Nanobody recognition of the sperm flagellar protein 2 CH domain

The target is the calponin-homology (CH) domain of mouse sperm flagellar protein 2.

Target sequence: MSEILCQWLNQELRVSRTVSPKSFAKAFSNGYLIGEVLFKFELQSDFAEFSESRGSTAKLNNFSRLQPTLHLLGLQFDQNVAQSIITEKPGAATKLLYQLYIALQ

Starting nanobody, numbered sequentially along the chain: EVQLVESGGGLVQPGGSLTLSCAASGSTQDIILYAWYRQAPGKKRELVAEIFGEDRKNYMDSVKGRFTISRDNAKNSVYLQMNSLRAEDTAVYYCAAFFWTSFPLVADHWGQGTLVTVSS

A model of the two together, with the target as the first chain:
Amino acid sequence: MSEILCQWLNQELRVSRTVSPKSFAKAFSNGYLIGEVLFKFELQSDFAEFSESRGSTAKLNNFSRLQPTLHLLGLQFDQNVAQSIITEKPGAATKLLYQLYIALQ
Amino acid sequence: EVQLVESGGGLVQPGGSLTLSCAASGSTQDIILYAWYRQAPGKKRELVAEIFGEDRKNYMDSVKGRFTISRDNAKNSVYLQMNSLRAEDTAVYYCAAFFWTSFPLVADHWGQGTLVTVSS
Repeated sequence: MSEILCQWLNQELRVSRTVSPKSFAKAFSNGYLIGEVLFKFELQSDFAEFSESRGSTAKLNNFSRLQPTLHLLGLQFDQNVAQSIITEKPGAATKLLYQLYIALQ
Repeated sequence: EVQLVESGGGLVQPGGSLTLSCAASGSTQDIILYAWYRQAPGKKRELVAEIFGEDRKNYMDSVKGRFTISRDNAKNSVYLQMNSLRAEDTAVYYCAAFFWTSFPLVADHWGQGTLVTVSS
């Protein structure tokens, strides 16, 4: 599953950082690349406000900005999902990104 | 509403230790992150340490290995143990709390702060 997502992100969307199955949880832990994906689809107008800082405060701010957009797309997202992704819980980022991949097709 | 009161600051010699306390009251159940900030005279406020959830801690580079953040949920309190203090650690220390539905700390006033002075 992560290989399909990585091909989409790296080859089709060409996001600003190359992601791999091994690096997936860390790469998405701050929410920045999710904002970038949404911005490429013209769905996240405030992407300029996103931060790449690694502190939890910066990550929380990014995910808080994402929540309305993710809800509009019908994705399951709340503070528990955000916390799981920020703490790099295995599979958490992949699950969200797969839902996003499907929603954007 | 949440209220935060800092205490434990004081004058200490280089190499000394202090424990800062932050007592939280009010609607504390929805707080998902606590942080300590500091501000030295003429400088911008900077993040020192944070504790996310129960066990995820992060520190600014200059305090790693010297400072420890912790929390006691029974007392609604957050602590900053500061060891091996240096003159550069002199500042007013502020406690902050973050809710899921808020941007970063929106209140600039989490009490008066607590002054730490490290003087040789």

Every structure and outcome here is a computed prediction, not a laboratory measurement.

1. If Ile32→Thr + Leu33→His + Arg56→Met + Phe98→Leu is introduced, binding is predicted to weaken. The replacements span all three of the binder's CDR loops. Neither this candidate nor the starting design can be placed reliably on the target, so no contact explains the loss.

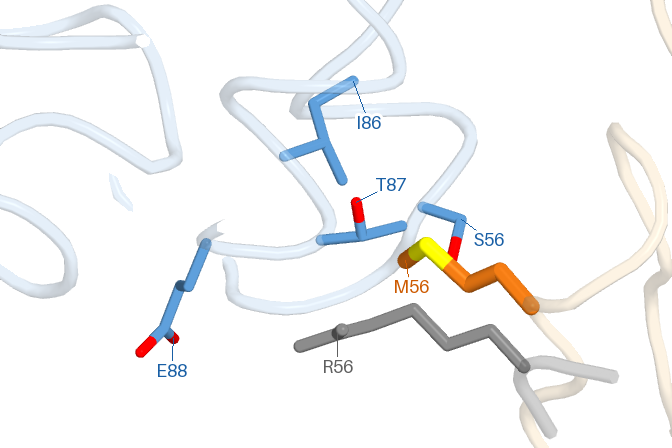
Arg56→Met near target Ser56, Ile86, Thr87 and Glu88, with the old side chain gray, the new one orange and target residues blue. The close-ups each come from a single predicted structure, whose polar contacts are dashed; the discussion ignores those that don't recur across predictions.

2. The Trp100→His variant is predicted to bind worse than the starting design, which remains the current lead. This CDR3 ring becomes smaller and more polar, but without a dependable complex the cause is unknown.

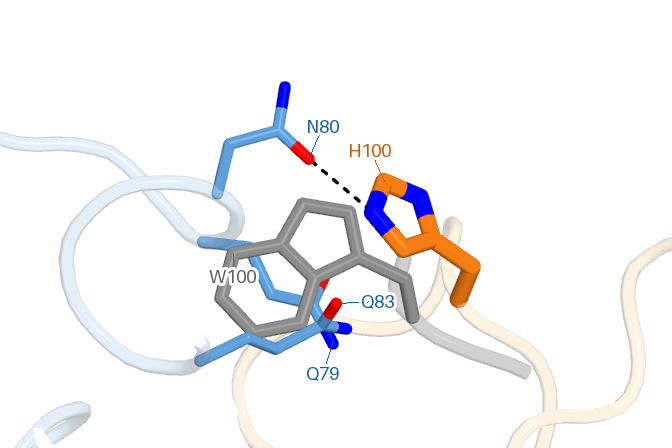
Trp100→His near target Gln79, Asn80 and Gln83, with the old binder laid onto the new pose.

3. Predicted affinity for Phe98→Leu is improved. The binder now adopts a defined pose, with Leu98 of CDR3 against target Thr57. Leucine may fit where the aromatic ring is too bulky, although it does not rescue candidate 1. This becomes the current lead.

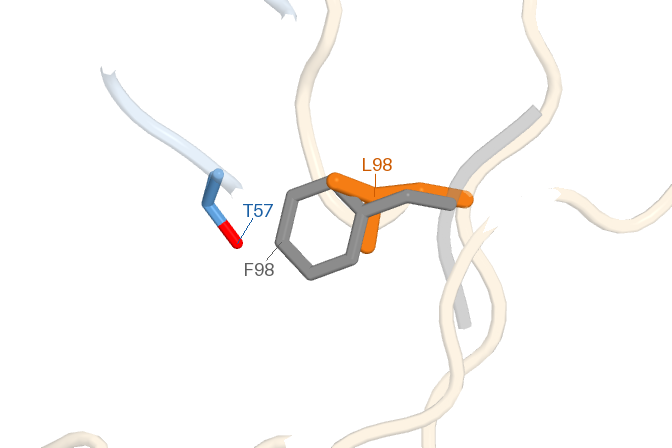
Phe98→Leu beside target Thr57.

4. With Phe52→Gln + Arg56→Tyr + Phe103→Glu + Leu105→Tyr, the binder's modelled hold loosens, and its placement becomes uncertain. In the current lead, Phe52 of CDR2 rests on target Ser56, Leu60, Gln83 and Ile86, and Leu105 on target Leu60, Asn61 and Ser64. More polar side chains may suit these sites poorly, but no replacement can be blamed individually.

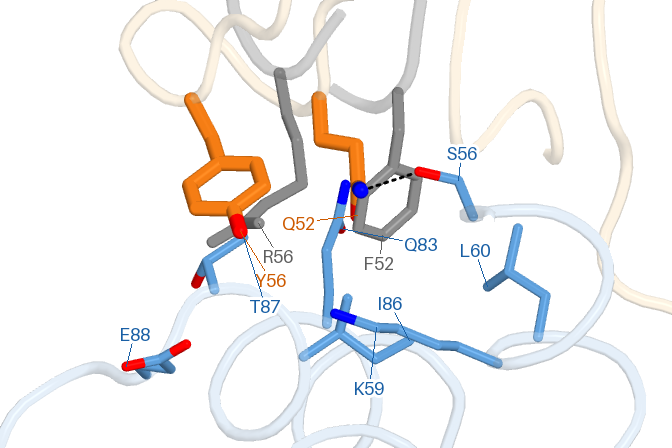
Phe52→Gln + Arg56→Tyr amid target Ser56, Leu60, Gln83, Ile86 and Thr87.

5. If Asn58→Asp + Pro104→Gly is introduced, binding is expected to improve. In CDR2, Asn58 only grazes the target, whereas Asp58 forms a salt bridge with target Arg54 and a hydrogen bond to the Gly55 backbone. Binder Asp61 and the Tyr59 backbone also engage that arginine, though binder Lys64 brings a like charge close and Leu98 loses its contact. Position 104 makes little contact before or after, so charge pairing is the likelier, unproven, cause. Both replacements are carried forward.

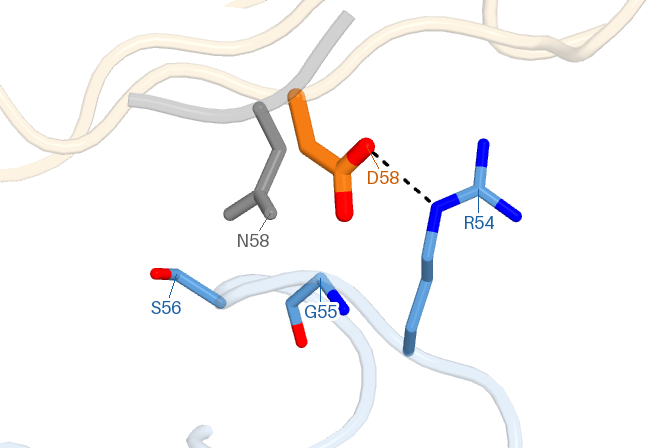
Asn58→Asp beside target Arg54, Gly55 and Ser56.

6. The Ile32→Val variant is judged about equal to the current lead in predicted binding. The shorter CDR1 side chain keeps target Leu60 but no longer reaches Gln79, and binder Asp58 loses its hydrogen bond to target Gly55. Neither loss appears costly, but the replacement is not retained.

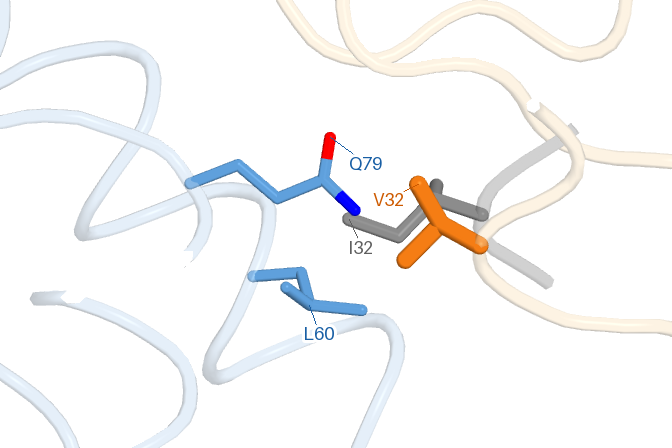
Ile32→Val beside target Leu60 and Gln79.

7. Predicted affinity for Phe52→Leu + Arg56→Ile + Asp58→Asn + Leu105→Arg is severely compromised, and no reliable complex emerges. Asn58 lacks the charge that pairs with target Arg54, while Arg105 puts a charge where leucine lies against target Thr57, Leu60 and Asn61. Either could contribute, as could the other two replacements.

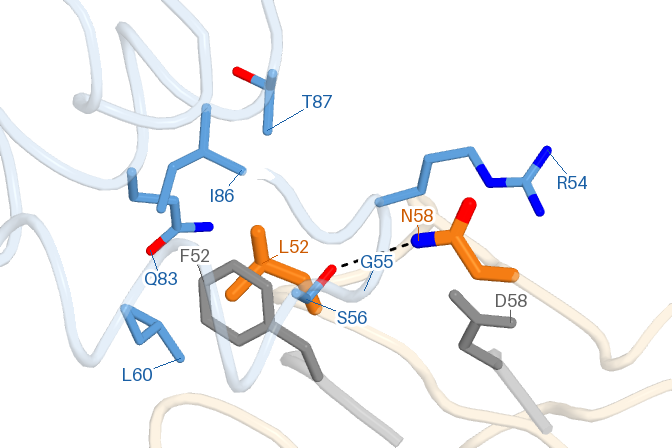
Phe52→Leu + Asp58→Asn amid target Arg54, Gly55, Ser56, Leu60 and Ile86.

8. With Ile32→Ala + Arg56→Leu + Thr101→Ser + Gly104→Gln, the predicted hold loosens greatly, leaving the pose unresolved. Alanine may be too short to reach target Leu60, and glutamine may restrict a CDR3 bend that glycine allows. Binder Arg56, which lies against target Thr87, changes too, so the causes cannot be separated.

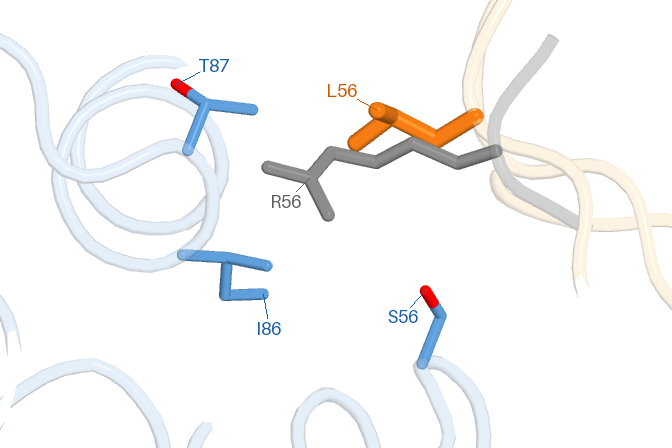
Arg56→Leu near target Ser56, Ile86 and Thr87.

9. If Leu33→Phe is introduced, binding is predicted to be far weaker. Leu33 of CDR1 sits against target Ser56 and Thr57, and the candidate has no convincing fit. Both side chains are hydrophobic, which suggests that the ring's size or shape is the problem.

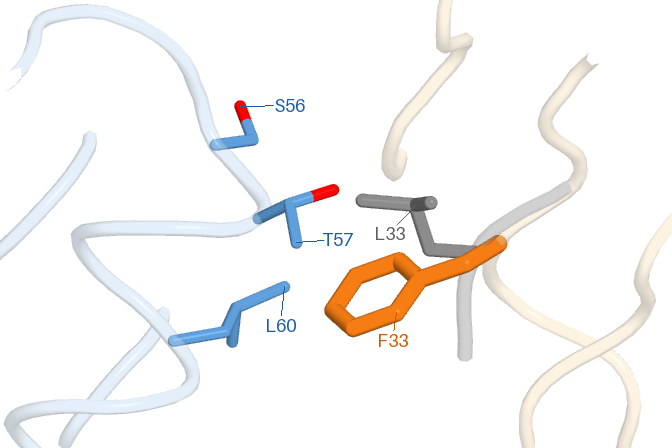
Leu33→Phe laid onto the earlier pose, with target Ser56, Thr57 and Leu60.

10. The Phe52→Leu + Gly53→Leu variant roughly matches the current lead in computed binding and is not retained. Leu52 keeps only target Ser56, Leu53 brushes target Gln83 and Thr87, and binder Asp58 loses its salt bridge and hydrogen bond. New packing of binder Ile32 on target Gln83, and of binder Leu98 on target Thr57, may compensate.

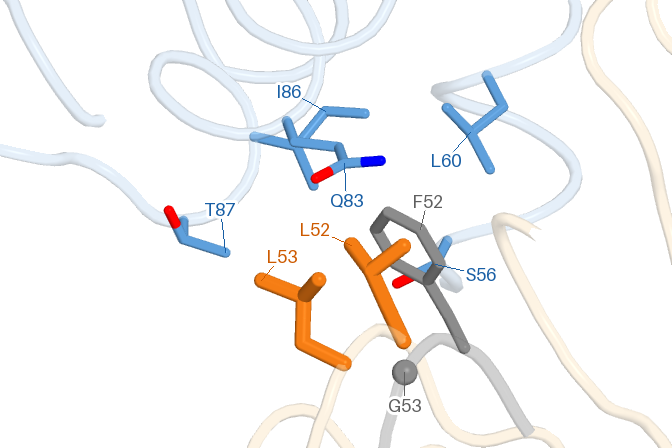
Phe52→Leu + Gly53→Leu amid target Ser56, Leu60, Gln83, Ile86 and Thr87.

11. Predicted affinity for Arg56→Lys + Lys57→Thr + Leu105→Arg + Ala107→Glu falls sharply, and the binder cannot be positioned with confidence. Binder Lys57 and Ala107 have no lasting target contact to lose. Arg105 recurs from candidate 7, hinting, without proof, that a charge is unwelcome near target Leu60.

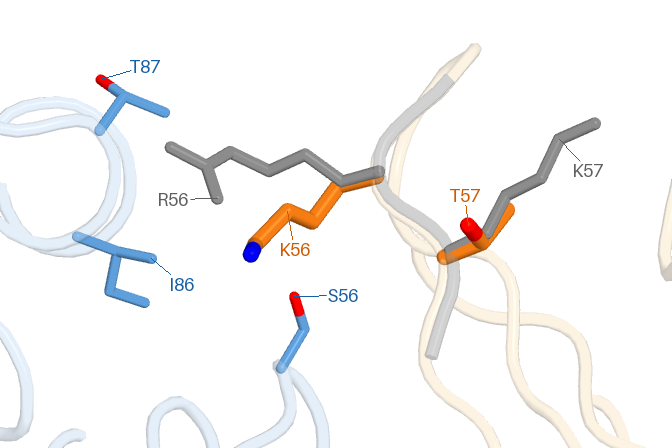
Arg56→Lys + Lys57→Thr laid onto the earlier pose, with target Ser56, Ile86 and Thr87.

12. With Glu50→Arg + Arg56→Phe, the modelled hold becomes much looser, and no clear pose remains. Glu50 of CDR2 hydrogen-bonds to the backbone of target Ser56 and Thr57 and to the Thr57 side chain. A carboxylate suits the free backbone NH groups at the start of a helix, and arginine probably cannot fill that role. Phe56 may add to the loss.

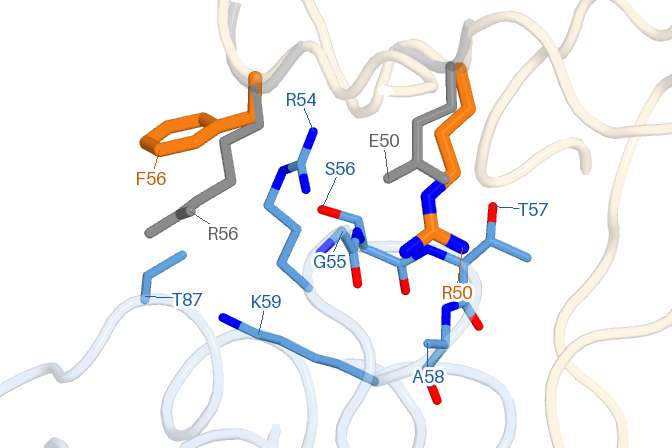
Glu50→Arg + Arg56→Phe laid onto the earlier pose, with target Arg54 through Lys59 and Thr87.

13. If Ile32→Val + Gly53→Leu + Arg56→Thr + Val106→Leu is introduced, binding is expected to improve greatly. The pose shifts, and Leu106 of CDR3 reaches target Leu60 and Ser64, where valine makes no steady contact. Binder Trp100 trades packing on target Phe63, Ser64 and Gln67 for a hydrogen bond to Gln83. The binder's Gly104 backbone bonds to target Gln67, and Leu98 regains target Thr57. Val32 keeps target Leu60, while Leu53 and Thr56 only skim the surface. Leu106 is a plausible contributor but is never tested alone. All four replacements enter the current lead.

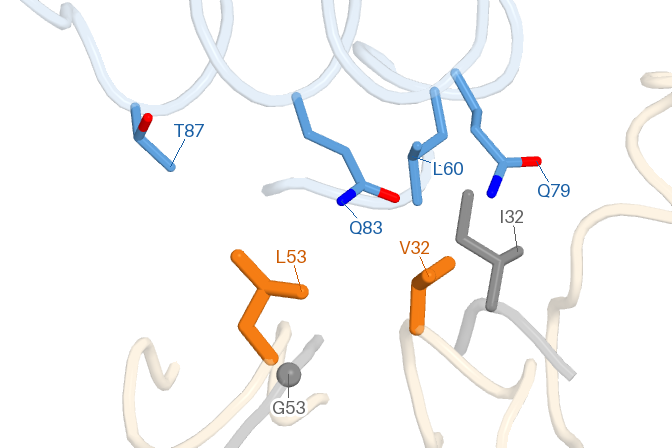
Ile32→Val + Gly53→Leu near target Leu60, Gln79, Gln83 and Thr87.

14. The Phe52→Leu + Lys57→Ile variant is predicted to bind far worse than the current lead. Leu52 keeps target Ser56 and Ile86 but misses Leu60, while binder position 57 has no steady contact either way. Binder Leu33 also slips off target Thr57, and Trp100 loses its bond to target Gln83.

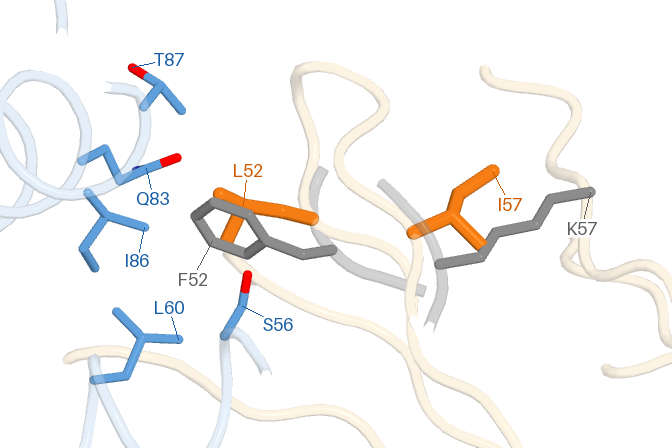
Phe52→Leu + Lys57→Ile amid target Ser56, Leu60, Gln83, Ile86 and Thr87.

15. Predicted affinity for Phe52→Leu alone is severely compromised. The same contacts disappear, so the preceding loss does not require Ile57. The ring's reach to target Leu60 seems to steady this pose. Leucine is tolerated in candidate 10, where it arrives with Leu53 on an earlier lead, so its cost may depend on context.

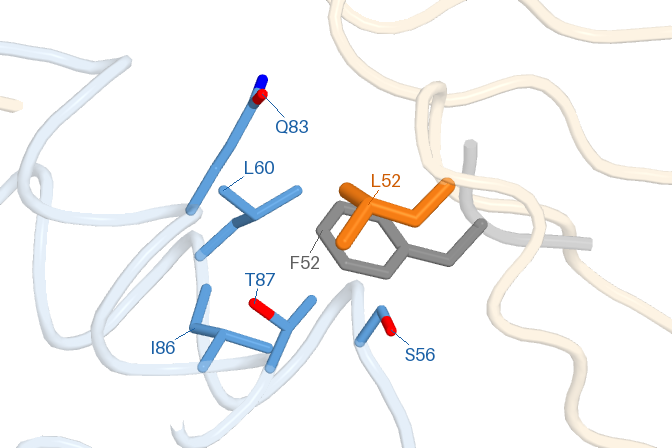
Phe52→Leu amid target Ser56, Leu60, Gln83, Ile86 and Thr87.

16. With Glu50→Tyr, the computed hold loosens drastically, and no trustworthy pose is found. A bulky, neutral phenol probably cannot reproduce the carboxylate's hydrogen bonds to target Ser56 and Thr57.

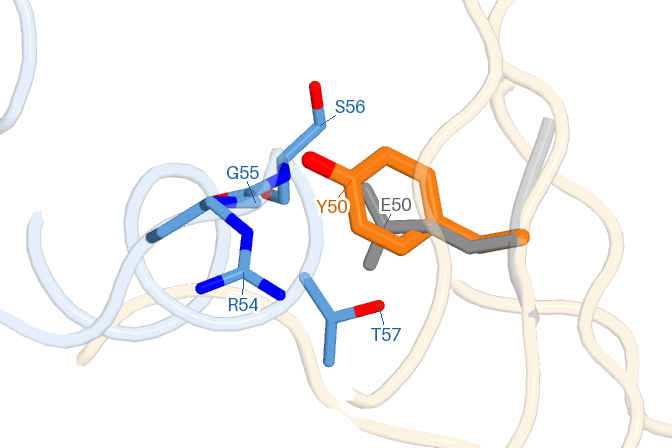
Glu50→Tyr laid onto the earlier pose, with target Arg54 through Thr57.

17. If Leu53→Tyr is introduced, binding is predicted to drop steeply. Leu53 of CDR2 makes only glancing contact, whereas Tyr53 presses against target Gln83 and hydrogen-bonds to it. Binder Trp100 loses its own bond to that glutamine, suggesting competition for one partner, though this exchange may not explain so large a loss.

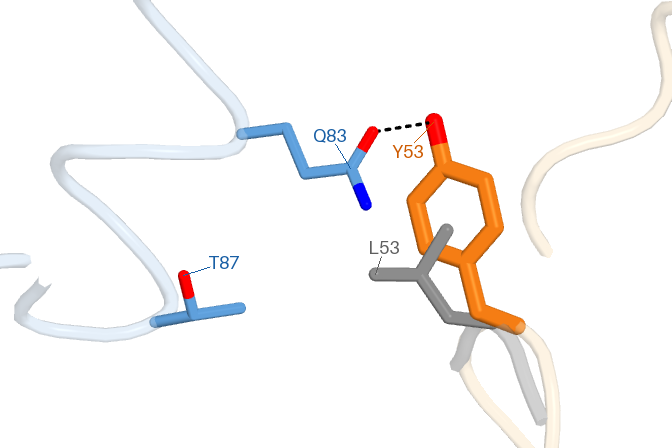
Leu53→Tyr beside target Gln83 and Thr87.

18. Predicted affinity for Glu50→Thr is much lower. Threonine, apparently too short to keep glutamate's hydrogen bonds, scarcely reaches target Thr57. The pose shifts, and binder Asp58 gives up its salt bridge with target Arg54 for hydrogen bonds to Ser56, which seem a poor substitute.

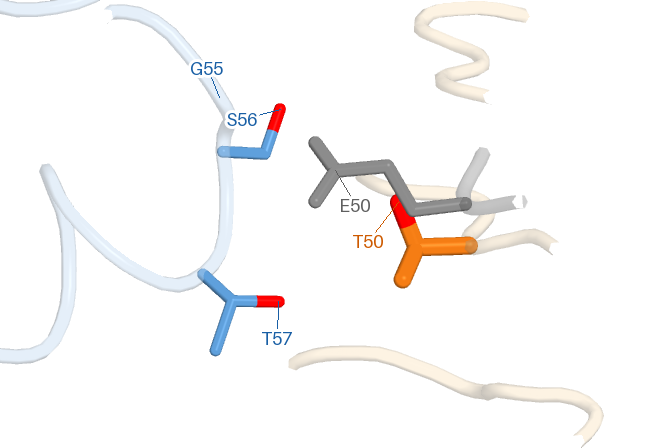
Glu50→Thr beside target Gly55, Ser56 and Thr57.

The best design is candidate 13, which has a confidently modelled interface and is predicted to bind far better than the start. It carries Ile32→Val + Gly53→Leu + Arg56→Thr + Asn58→Asp + Phe98→Leu + Pro104→Gly + Val106→Leu.

Final sequence: EVQLVESGGGLVQPGGSLTLSCAASGSTQDIVLYAWYRQAPGKKRELVAEIFLEDTKDYMDSVKGRFTISRDNAKNSVYLQMNSLRAEDTAVYYCAALFWTSFGLLADHWGQGTLVTVSS

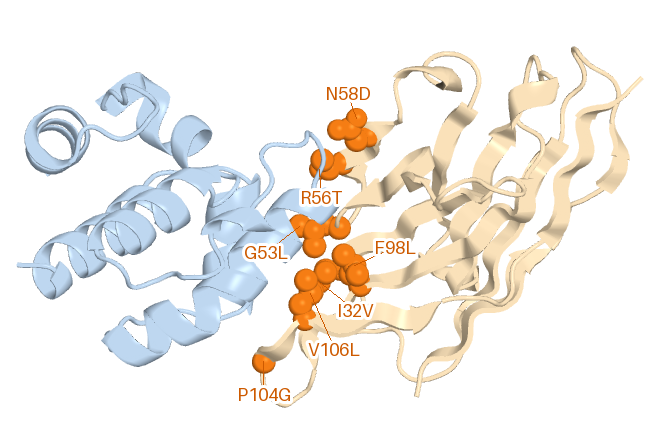
The whole final complex, with the target pale blue, the binder pale orange and side chains that differ from the start as orange spheres.

The predictions favor acidic side chains facing target Arg54 through Thr57: binder Glu50 for hydrogen bonds at the start of the helix, and Asp58 and framework Asp61 to pair with the arginine. They also favor hydrophobic cover of target Leu60 by binder Val32, Leu33, Phe52 and Leu106, with leucine rather than phenylalanine at position 98 beside target Thr57. Binder Trp100 and the Gly104 backbone add hydrogen bonds to target Gln83 and Gln67, respectively.

They disfavor replacing Glu50, aromatic bulk at binder positions 33 and 53, and shrinking Phe52 in the final setting. On weaker evidence, drawn only from combined replacements, they also disfavor arginine at binder position 105.